Our target is the archaeal DNA-directed RNA polymerase subunit Rpo11.

Target sequence: MEVTVVNKTKNELEFEIHGASETLLGPLMNHTLANSNVEYASYYMGHIVLDNPKFYVRTKKGTPKASVLKAVEKIIADIKVTSKAISK

Starting antibody Fv, numbered sequentially along each chain: VH: QVQLVQSGAEVKKPGSSVKVSCKASGGTFRYDDIHWVRQAPGQGLEWMGIILIVFRTAYYNQRFKGRVTITADESTSTAYMELSSLRSEDTAVYYCARAQGGRGYGYPLDVWGQGTLVTVSS VL: DIVMTQTPLSLSVTPGQPASISCRSSQSVVNSFGRKFLHWYLQKPGQSPQLLIYEASNRASGVPDRFSGSGSGTDFTLKISRVEAEDVGVYYCMQNLFGLATFGQGTKLEIK

Modelled complex:
């Protein structure tokens, strides 16, 4: 899974996520949108063979990178909770 | 309410190109996705492609590969579809339709333009 | 390439009677979260298509409750509990899983 930045400004970030599936991108978008600093976020899968999935975020405040990384941290936390529950 | 108004009917010769416009009003154009769908006389709906305006990226039905170009101009809230190397079987009504963007993809086509008849004849 | 197949391609209904239209996809149009990427449109004579049902079962704004949608996976159904004269036209299903769309062939509904 590789990330390619397509466009970056003060308040926008667009990147491709090579090999990503909707099981990653859906939660990533949901957690990104839950951040009050985020104006807009979306993703697009495209053709499963011909296209690489894309992600876009625009922030009102702070950097888009910070908002995405915070969403990633929430995904990791959710996974850790699930891992603990299964291990018991 | 969002409205889509398309350019008028066109008569074209085989081998030429046509560019149909689709002007949006009453919404946030930047975050919407604009689809193009055509309908030959007496036939069903055929999806041609989509432009993801925020991504500045278009995707096409492979059947039209190399002949269709879909673009958008945010300053005028207008999407365009250009079909090149026209053939008689390209005679159809061409529709633009929008899907509300902003929370992923896969939203329905909830607003449709009035359609643009393109006639290709010698 | 997801192929959408509608049946029947034509039906003629006495006013007040029910109608049912089937849409089958060549592969599932439901994602791993249960979201159903299947939508229904009506094109009345001489008009642009209009959205009827989105995500298999949700009526669009202004659509009468005599229209209902159901299904999952590869098999979806549009039902009209009591057909009225204004319901004539061609009904299309559409999938847009992955954001790329495909329409069914259409089902022409007429009044007997």
């Amino acid at each position: 899974m590789e990330v390619t930045v397509v466009n970056k400004t003060k308040n926008e970030l667009e990147f491709e996520i090579h090999g990503a599936s909707e099981t990653l991108l859906g939660p990533l978008m949901n957690h990104t949108l839950a951040n009050s600093n985020v104006e807009y976020a979306s993703y697009y899968m495209g053709h499963i063979v011909l296209d690489n999935p894309k992600f876009y975020v625009r922030t009102k405040k702070g950097t888009p990178k910070a908002s995405v990384l915070k969403a990633v941290e929430k995904i990791i936390a959710d996974i850790k909770v699930t891992s603990k529950a299964i291990s018991k | 309410q969002v409205q889509l108004v398309q350019s008028g009917a066109e008569v074209k010769k085989p081998g030429s190109s046509v560019k149909v416009s689709c002007k949006a009003s009453g919404g946030t154009f930047r975050y919407d996705d604009i689809h193009w769908v055509r309908q030959a006389p007496g036939q069903g709906l055929e999806w041609m492609g989509i432009i993801l305006i925020v991504f500045r990226t278009a995707y096409y039905n492979q059947r039209f590969k190399g002949r269709v170009t879909i673009t958008a101009d945010e300053s005028t809230s207008t999407a365009y579809m250009e079909l090149s190397s026209l053939r008689s079987e390209d005679t159809a009504v061409y529709y633009c339709a929008r899907a509300q963007g902003g929370r992923g993809y896969g939203y329905p086509l909830d607003v449709w333009g009035q359609g643009t008849l393109v006639t290709v004849s010698s | 390439d997801i192929v959408m197949t509608q049946t029947p391609l034509s039906l003629s209904v006495t006013p007040g009677q029910p109608a049912s239209i089937s849409c089958r996809s060549s592969q599932s149009v439901v994602n791993s979260f249960g979201r159903k990427f299947l939508h229904w449109y009506l094109q009345k004579p001489g008009q642009s298509p209009q959205l009827l049902i989105y995500e298999a079962s949700n009526r669009a704004s202004g659509v009468p409750d005599r229209f209902s949608g159901s299904g999952s996976g590869t098999d979806f159904t549009l039902k009209i509990s009591r057909v009225e004269a204004e319901d004539v036209g061609v009904y299309y299903c559409m999938q847009n899983l992955f954001g790329l769309a495909t329409f069914g062939q259409g089902t022409k509904l007429e009044i007997k």

Every structure and outcome here is a computed prediction, plausible but untested by experiment.

## Design 1

We begin with heavy G101M, at a CDR-H3 glycine that only grazes target Tyr40. The substitution is predicted to neither help nor hurt binding. Methionine rests against Tyr40, but heavy Val54 loses its contact with that residue, so one contact may simply replace another. The starting antibody remains the current lead.

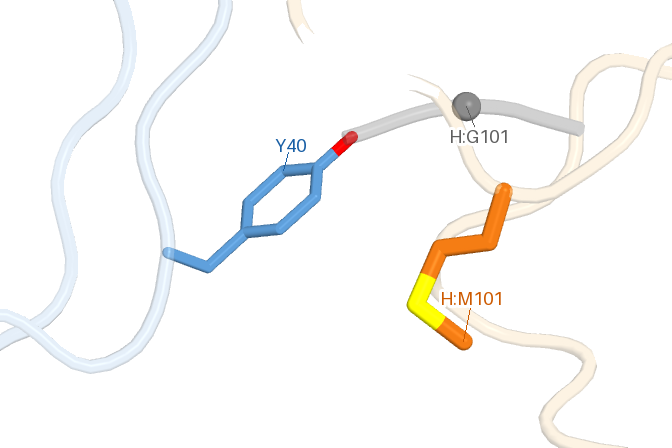
Heavy G101M beside target Tyr40, with the old side chain gray, the new one orange and the target blue. Each close-up shows one of several predicted models, with close polar atoms joined by dashes; a bond that most other predictions lack is treated as absent in the text.

## Design 2

Next comes heavy T57I + heavy G101M + light F98Y. Thr57 hydrogen-bonds to target Lys54, Gly101 grazes target Tyr40, and Phe98 lies against target Met45 while pairing backbones with target Gly46. The modelled antibody now holds on more loosely than the current lead. No reliable bound arrangement emerges, so contacts cannot tell us why.

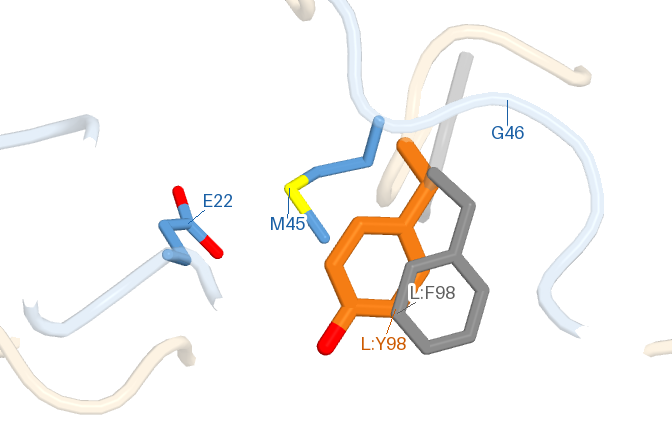
Light F98Y with target Glu22, Met45 and Gly46.

## Design 3

Now look at light F98Y alone, in CDR-L3 beside target Met45 and Gly46. The predicted call is essentially no change in binding. Tyrosine keeps both contacts and reaches target Ile48. Meanwhile, heavy Arg30 loses its salt bridge to target Glu12 and heavy Tyr31 its hydrogen bond to target Arg58, perhaps cancelling the gain.

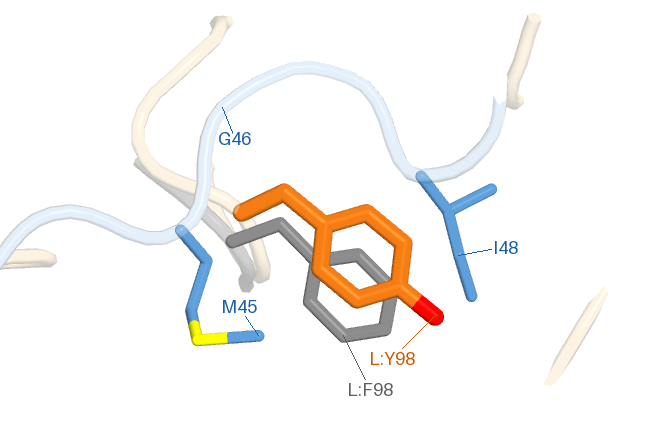
Light F98Y with target Met45, Gly46 and Ile48.

## Design 4

Here we have heavy Y59I + heavy A99S + light F98Y. Tyr59, in CDR-H2, touches target Tyr44 and Asp51, Ala99 has no lasting target contact, and Phe98 meets target Met45 and Gly46. The computed verdict is an improved binder, and all three substitutions carry forward.

Ile59 keeps only target Tyr44, while Ser99 and Tyr98 make no stable contact. Heavy Tyr31 gains a backbone hydrogen bond to target Tyr40, although hydrogen bonds to target Ser42, Lys54 and Arg58 disappear. The loops may sit better overall, but we cannot credit any one substitution.

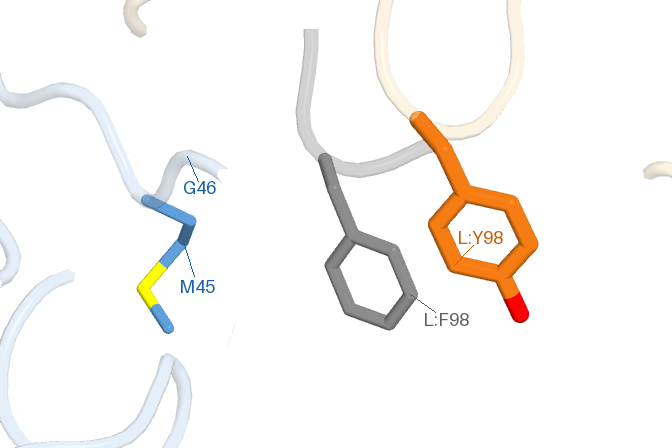
Light F98Y with target Met45 and Gly46.

## Design 5

Consider heavy L52F + heavy I53P + heavy G101N + light G99Y. Leu52 rests on target Tyr44, Gly101 brushes target Tyr40, and the others have no regular partner on the target. Against the current lead, the predicted hold is looser.

Phe52 retains target Tyr44, Asn101 hydrogen-bonds to target Tyr40 and Ser42, and Tyr99 engages target Tyr44 and Met45. Why might that fall short? Replacing flexible glycines and introducing a proline could strain the loops by more than the new contacts repay.

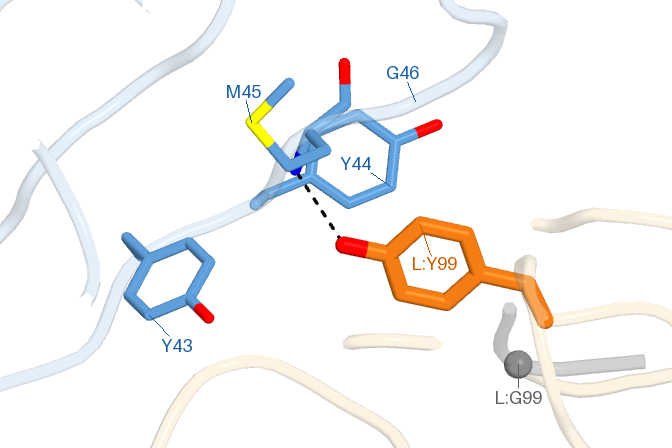
Light G99Y with target Tyr43, Tyr44, Met45 and Gly46.

## Design 6

We turn to heavy T57Y + G104I + Y105H. In the current lead, Thr57 touches target Tyr44, Gly104 pairs backbones with target Tyr43, and Tyr105 both leans on and hydrogen-bonds to target Glu22. The combination is predicted to hurt binding.

Tyr57 adds target Lys54 and Asp51, Ile104 trades its backbone bond for packing, and His105 leaves target Glu22 for Ser42 and Tyr44. Giving up the original hydrogen bonds is a plausible cost, though the effects cannot be separated.

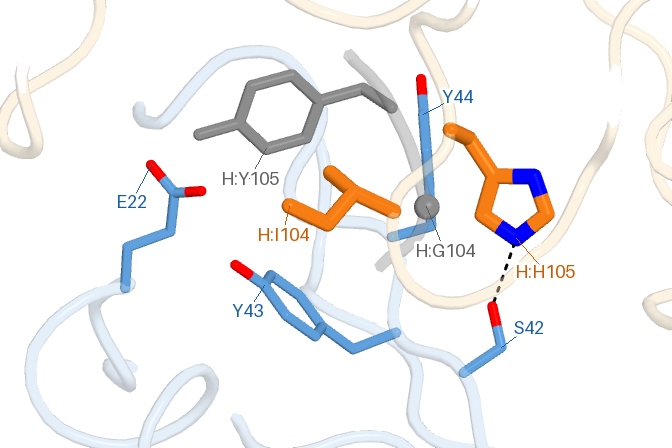
Heavy Y105H and G104I with target Glu22, Ser42, Tyr43 and Tyr44.

## Design 7

Take heavy R30K + I59Y + G101Y. Arg30 forms a salt bridge with target Glu12 near the like-charged target Arg58, Ile59 touches target Tyr44, and Gly101 skims target Tyr40. Afterward, the antibody is expected to hold on more loosely than the current lead.

Lys30 preserves the bridge, Tyr59 regains target Asp51, and Tyr101 settles against target Tyr40. However, heavy Tyr31 loses its backbone bond there, and heavy Phe55 loses target Tyr43 and Tyr44. The added rings may displace more useful contacts.

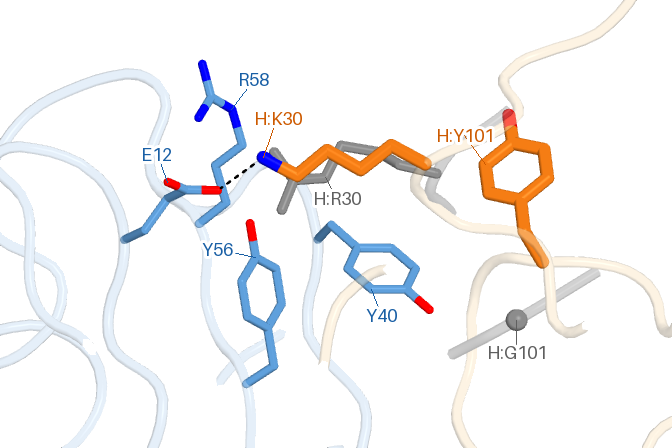
Heavy R30K and G101Y with target Glu12, Tyr40, Tyr56 and Arg58.

## Design 8

Now look at light R35Q, at a CDR-L1 arginine with no sustained target contact. The predicted call is greatly enhanced binding, and this becomes the current lead.

Glutamine does not engage the target either. Instead, heavy Gly102 gains a backbone-to-backbone hydrogen bond with target Tyr43, and heavy Arg103 packs against that tyrosine. The benefit therefore looks indirect: removing a long, positive side chain may let CDR-H3 settle against the target's strand.

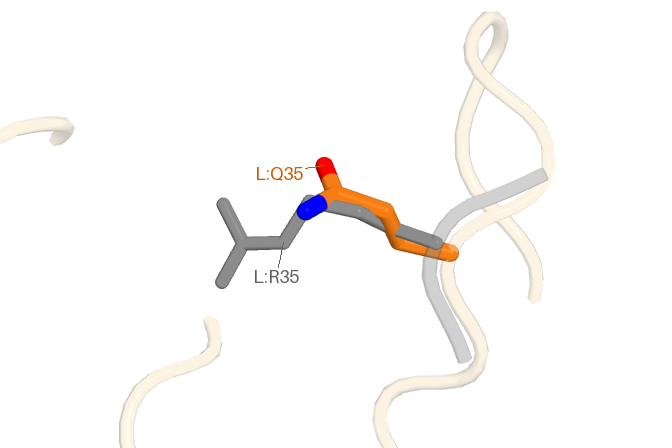
Light R35Q, with no target residue near enough to draw.

## Design 9

Our next entry is heavy L52N + heavy Y105H + light F33L + light Y98L. Leu52 lies on target Tyr44, and the other three meet target Glu22, Tyr98 only faintly. The computed verdict is a severely impaired binder.

Asn52 and Leu98 have no stable contact, His105 merely brushes target Glu22 and Met45, and Leu33 moves to target Thr23. Loosening the grip on both the helical Glu22 and the strand's Tyr44 probably accounts for the drop.

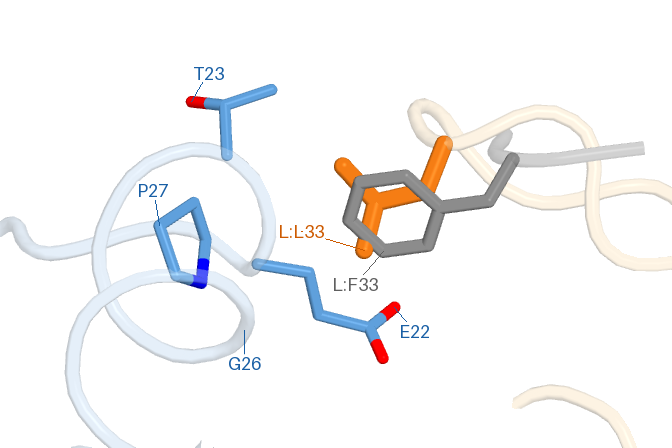
Light F33L with target Glu22, Thr23, Gly26 and Pro27.

## Design 10

Here is heavy Y31I + heavy F55R + heavy T57A + light Y98F. Tyr31 bonds to target Glu39 and Tyr40, while Phe55 nestles among target Glu14, Ser42 through Tyr44, and Lys54 through Tyr56. Thr57 touches target Tyr44, and Tyr98 grazes target Glu22.

Judged against the current lead, the predicted hold is far looser. We have no dependable bound structure to inspect, but removing two well-connected aromatic rings is a reasonable suspect.

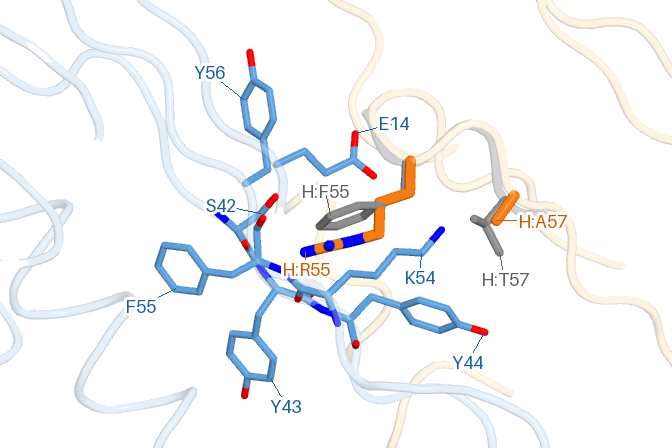
Heavy F55R and T57A, overlaid on the earlier design's pose, with target Glu14, Ser42 through Tyr44, and Lys54 through Tyr56.

## Design 11

We move to heavy I59V + heavy Y105L + light S32G. Ile59 contacts target Tyr44, Tyr105 hydrogen-bonds to target Glu22, and Ser32 lightly touches that glutamate. Together they are predicted to hurt binding badly.

Val59 keeps its contact and heavy Arg103 picks up target Met29, but Leu105 and Gly32 disengage. Leucine has no hydroxyl to offer a carboxylate, so suspicion again falls on losing Tyr105, although that change is not isolated.

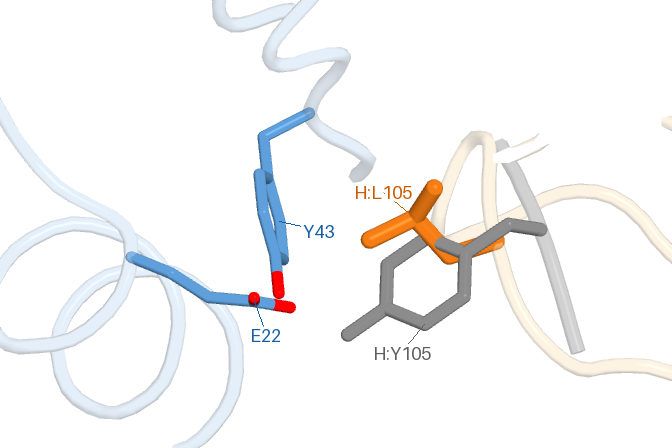
Heavy Y105L with target Glu22 and Tyr43.

## Design 12

Heavy G101M returns, now on the current lead, where the glycine still just skims target Tyr40. After this substitution, the modelled antibody holds on far more loosely.

Methionine presses against target Tyr40, Ser42 and Tyr56, and the antibody shifts. Heavy Tyr31 leaves target Glu39 for Tyr56 and Arg58. Remember that this substitution was neutral at the start. With CDR-H3 seated differently, there may no longer be room for it.

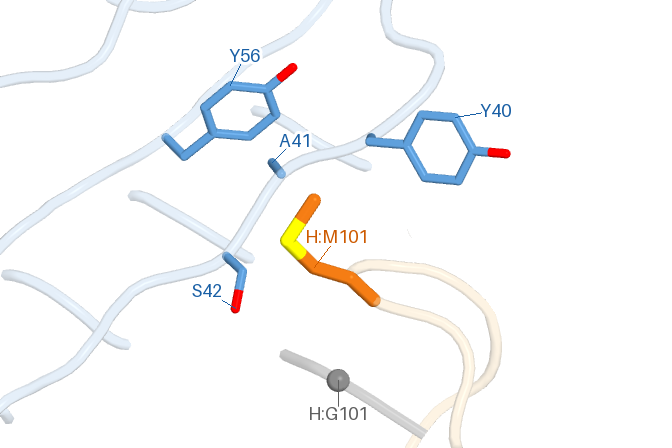
Heavy G101M with target Tyr40, Ala41, Ser42 and Tyr56.

## Design 13

Look now at heavy D32Y + heavy T57I + heavy A58I + light G99N. Of the old residues, only Thr57 consistently meets the target, at Tyr44. The predicted call is enhanced binding, and all four join the current lead.

Ile57 rests on target Tyr44, light Asn99 grazes it, and heavy Ile59 lets go of it. Tyr32 and Ile58 make no lasting contact. Nonpolar isoleucine may suit that ring better than threonine, but T57I also appeared in Design 2, and the contacts do not establish what drives the gain.

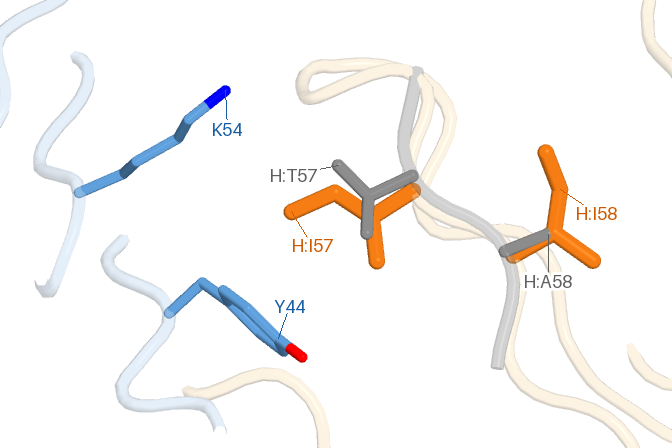
Heavy T57I and A58I with target Tyr44 and Lys54.

## Design 14

Next is heavy Y31H + light F33H + light N99V. Tyr31 engages target Glu39 and Tyr40, Phe33 lies against target Glu22, and Asn99 brushes target Tyr44. The computed verdict is a much poorer binder.

His31 keeps target Tyr40 but loses Glu39, both light positions disengage, and heavy Gly102 loses its backbone pairing with target Tyr43. The smaller histidines may be unable to reach the glutamates as the original rings do.

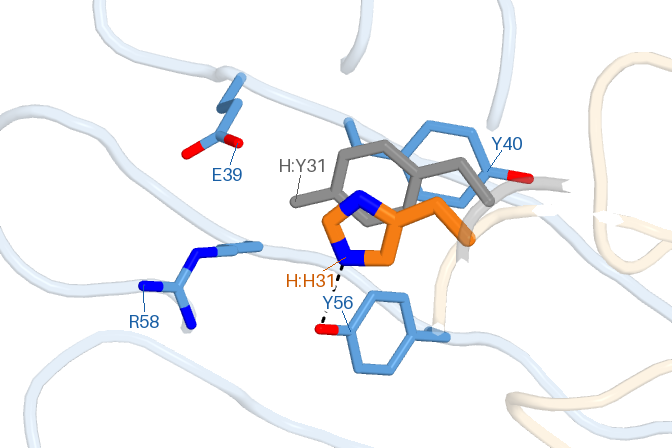
Heavy Y31H with target Glu39, Tyr40, Tyr56 and Arg58.

## Design 15

Consider heavy R56G + G101W + G104S + L109S. Arg56 forms a salt bridge with target Glu14, Gly101's backbone bonds to target Tyr40, Gly104 skims target Tyr43, and Leu109 has no stable target contact. Against the current lead, the predicted hold is much looser.

The salt bridge vanishes, Trp101 lands on target Ser42, and the antibody shifts, with heavy Gly102 and Arg103 losing target Tyr43. Crowding in CDR-H3 and the missing charge pair could both contribute.

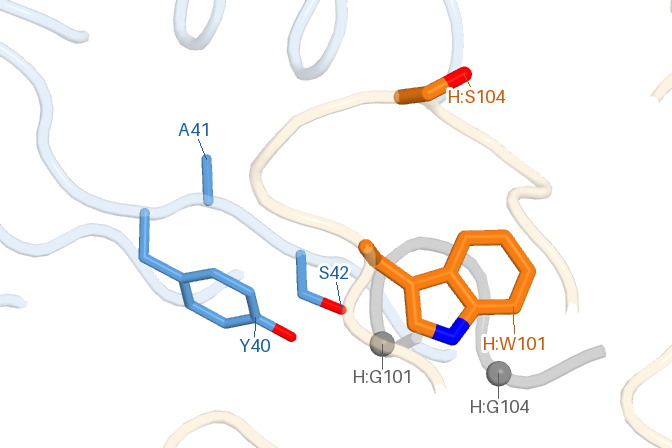
Heavy G101W and G104S with target Tyr40, Ala41 and Ser42.

## Design 16

Heavy Y107V changes a CDR-H3 tyrosine that only just reaches target Met29, on a helix. The substitution is predicted to hurt binding. Valine makes no lasting contact, heavy Phe55 loses target Glu14, and heavy Arg56 ends up near the similarly positive target Lys54. The large ring may help position the surrounding loops.

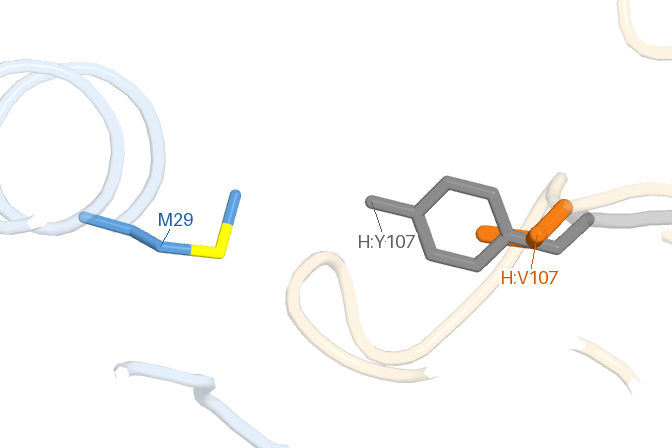
Heavy Y107V with target Met29.

## Design 17

Heavy Y31W enlarges the CDR-H1 ring that packs against target Glu39 and Tyr40 and hydrogen-bonds to the glutamate. The antibody is now expected to hold on far more loosely than the current lead.

Tryptophan keeps the packing, touches target Arg58 and hydrogen-bonds to target Tyr56. Yet the bond to target Glu39 and the backbone bond to target Tyr40 are gone. This position seems to need tyrosine's particular shape and hydroxyl.

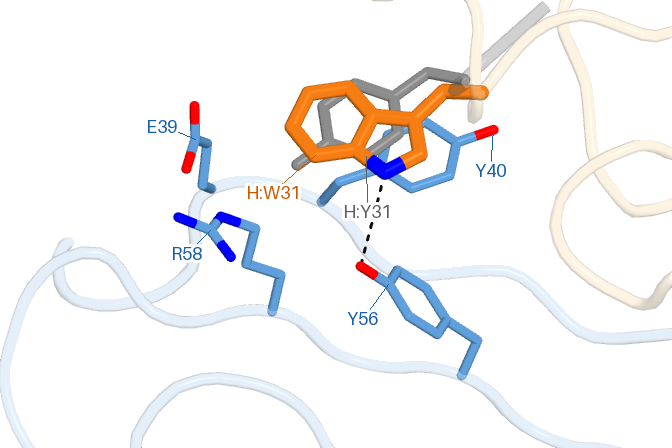
Heavy Y31W with target Glu39, Tyr40, Tyr56 and Arg58.

## What this target wants

The best overall is Design 13, predicted to bind far better than the starting antibody, with a confidently modelled interface. It carries heavy D32Y + T57I + A58I + Y59I + A99S and light R35Q + F98Y + G99N.

Final sequence: VH: QVQLVQSGAEVKKPGSSVKVSCKASGGTFRYYDIHWVRQAPGQGLEWMGIILIVFRIIIYNQRFKGRVTITADESTSTAYMELSSLRSEDTAVYYCARSQGGRGYGYPLDVWGQGTLVTVSS VL: DIVMTQTPLSLSVTPGQPASISCRSSQSVVNSFGQKFLHWYLQKPGQSPQLLIYEASNRASGVPDRFSGSGSGTDFTLKISRVEAEDVGVYYCMQNLYNLATFGQGTKLEIK

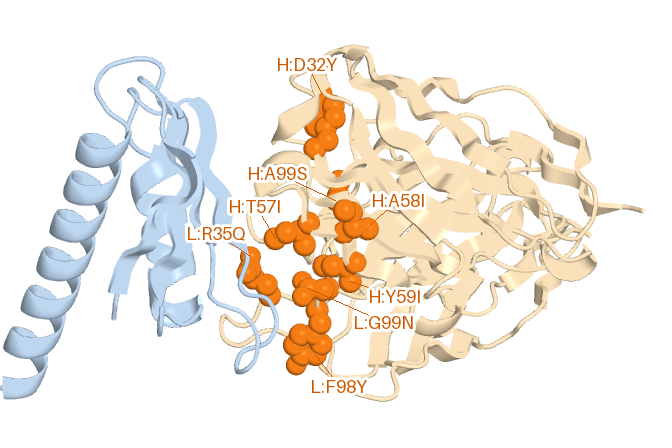
The final complex, with the target pale blue, the antibody pale orange and the substituted side chains as orange spheres.

Along the target's strands, the predictions favor tyrosine at heavy 31 for target Glu39 and Tyr40, and phenylalanine at heavy 55 across the neighboring patch. Nonpolar heavy Leu52 and Ile57 cover target Tyr44, heavy Val54 meets target Tyr56, and heavy Arg30 and Arg56 pair with target Glu12 and Glu14. At the helix, they favor heavy Tyr105 and light Phe33 around target Glu22. Among these preferences, only Tyr31 is tested by a single substitution.

They also favor glycines at heavy 101 and 102, whose backbones bond to the target's strand, with heavy Arg103 against target Tyr43. Residues with little or no direct contact matter too: glutamine is preferred over arginine at light 35, and tyrosine over valine at heavy 107.

The predictions argue against bulk at heavy 101 once the loop is seated, against removing the tyrosine hydroxyls that meet target glutamates, and against buying extra packing at the expense of those hydrogen bonds.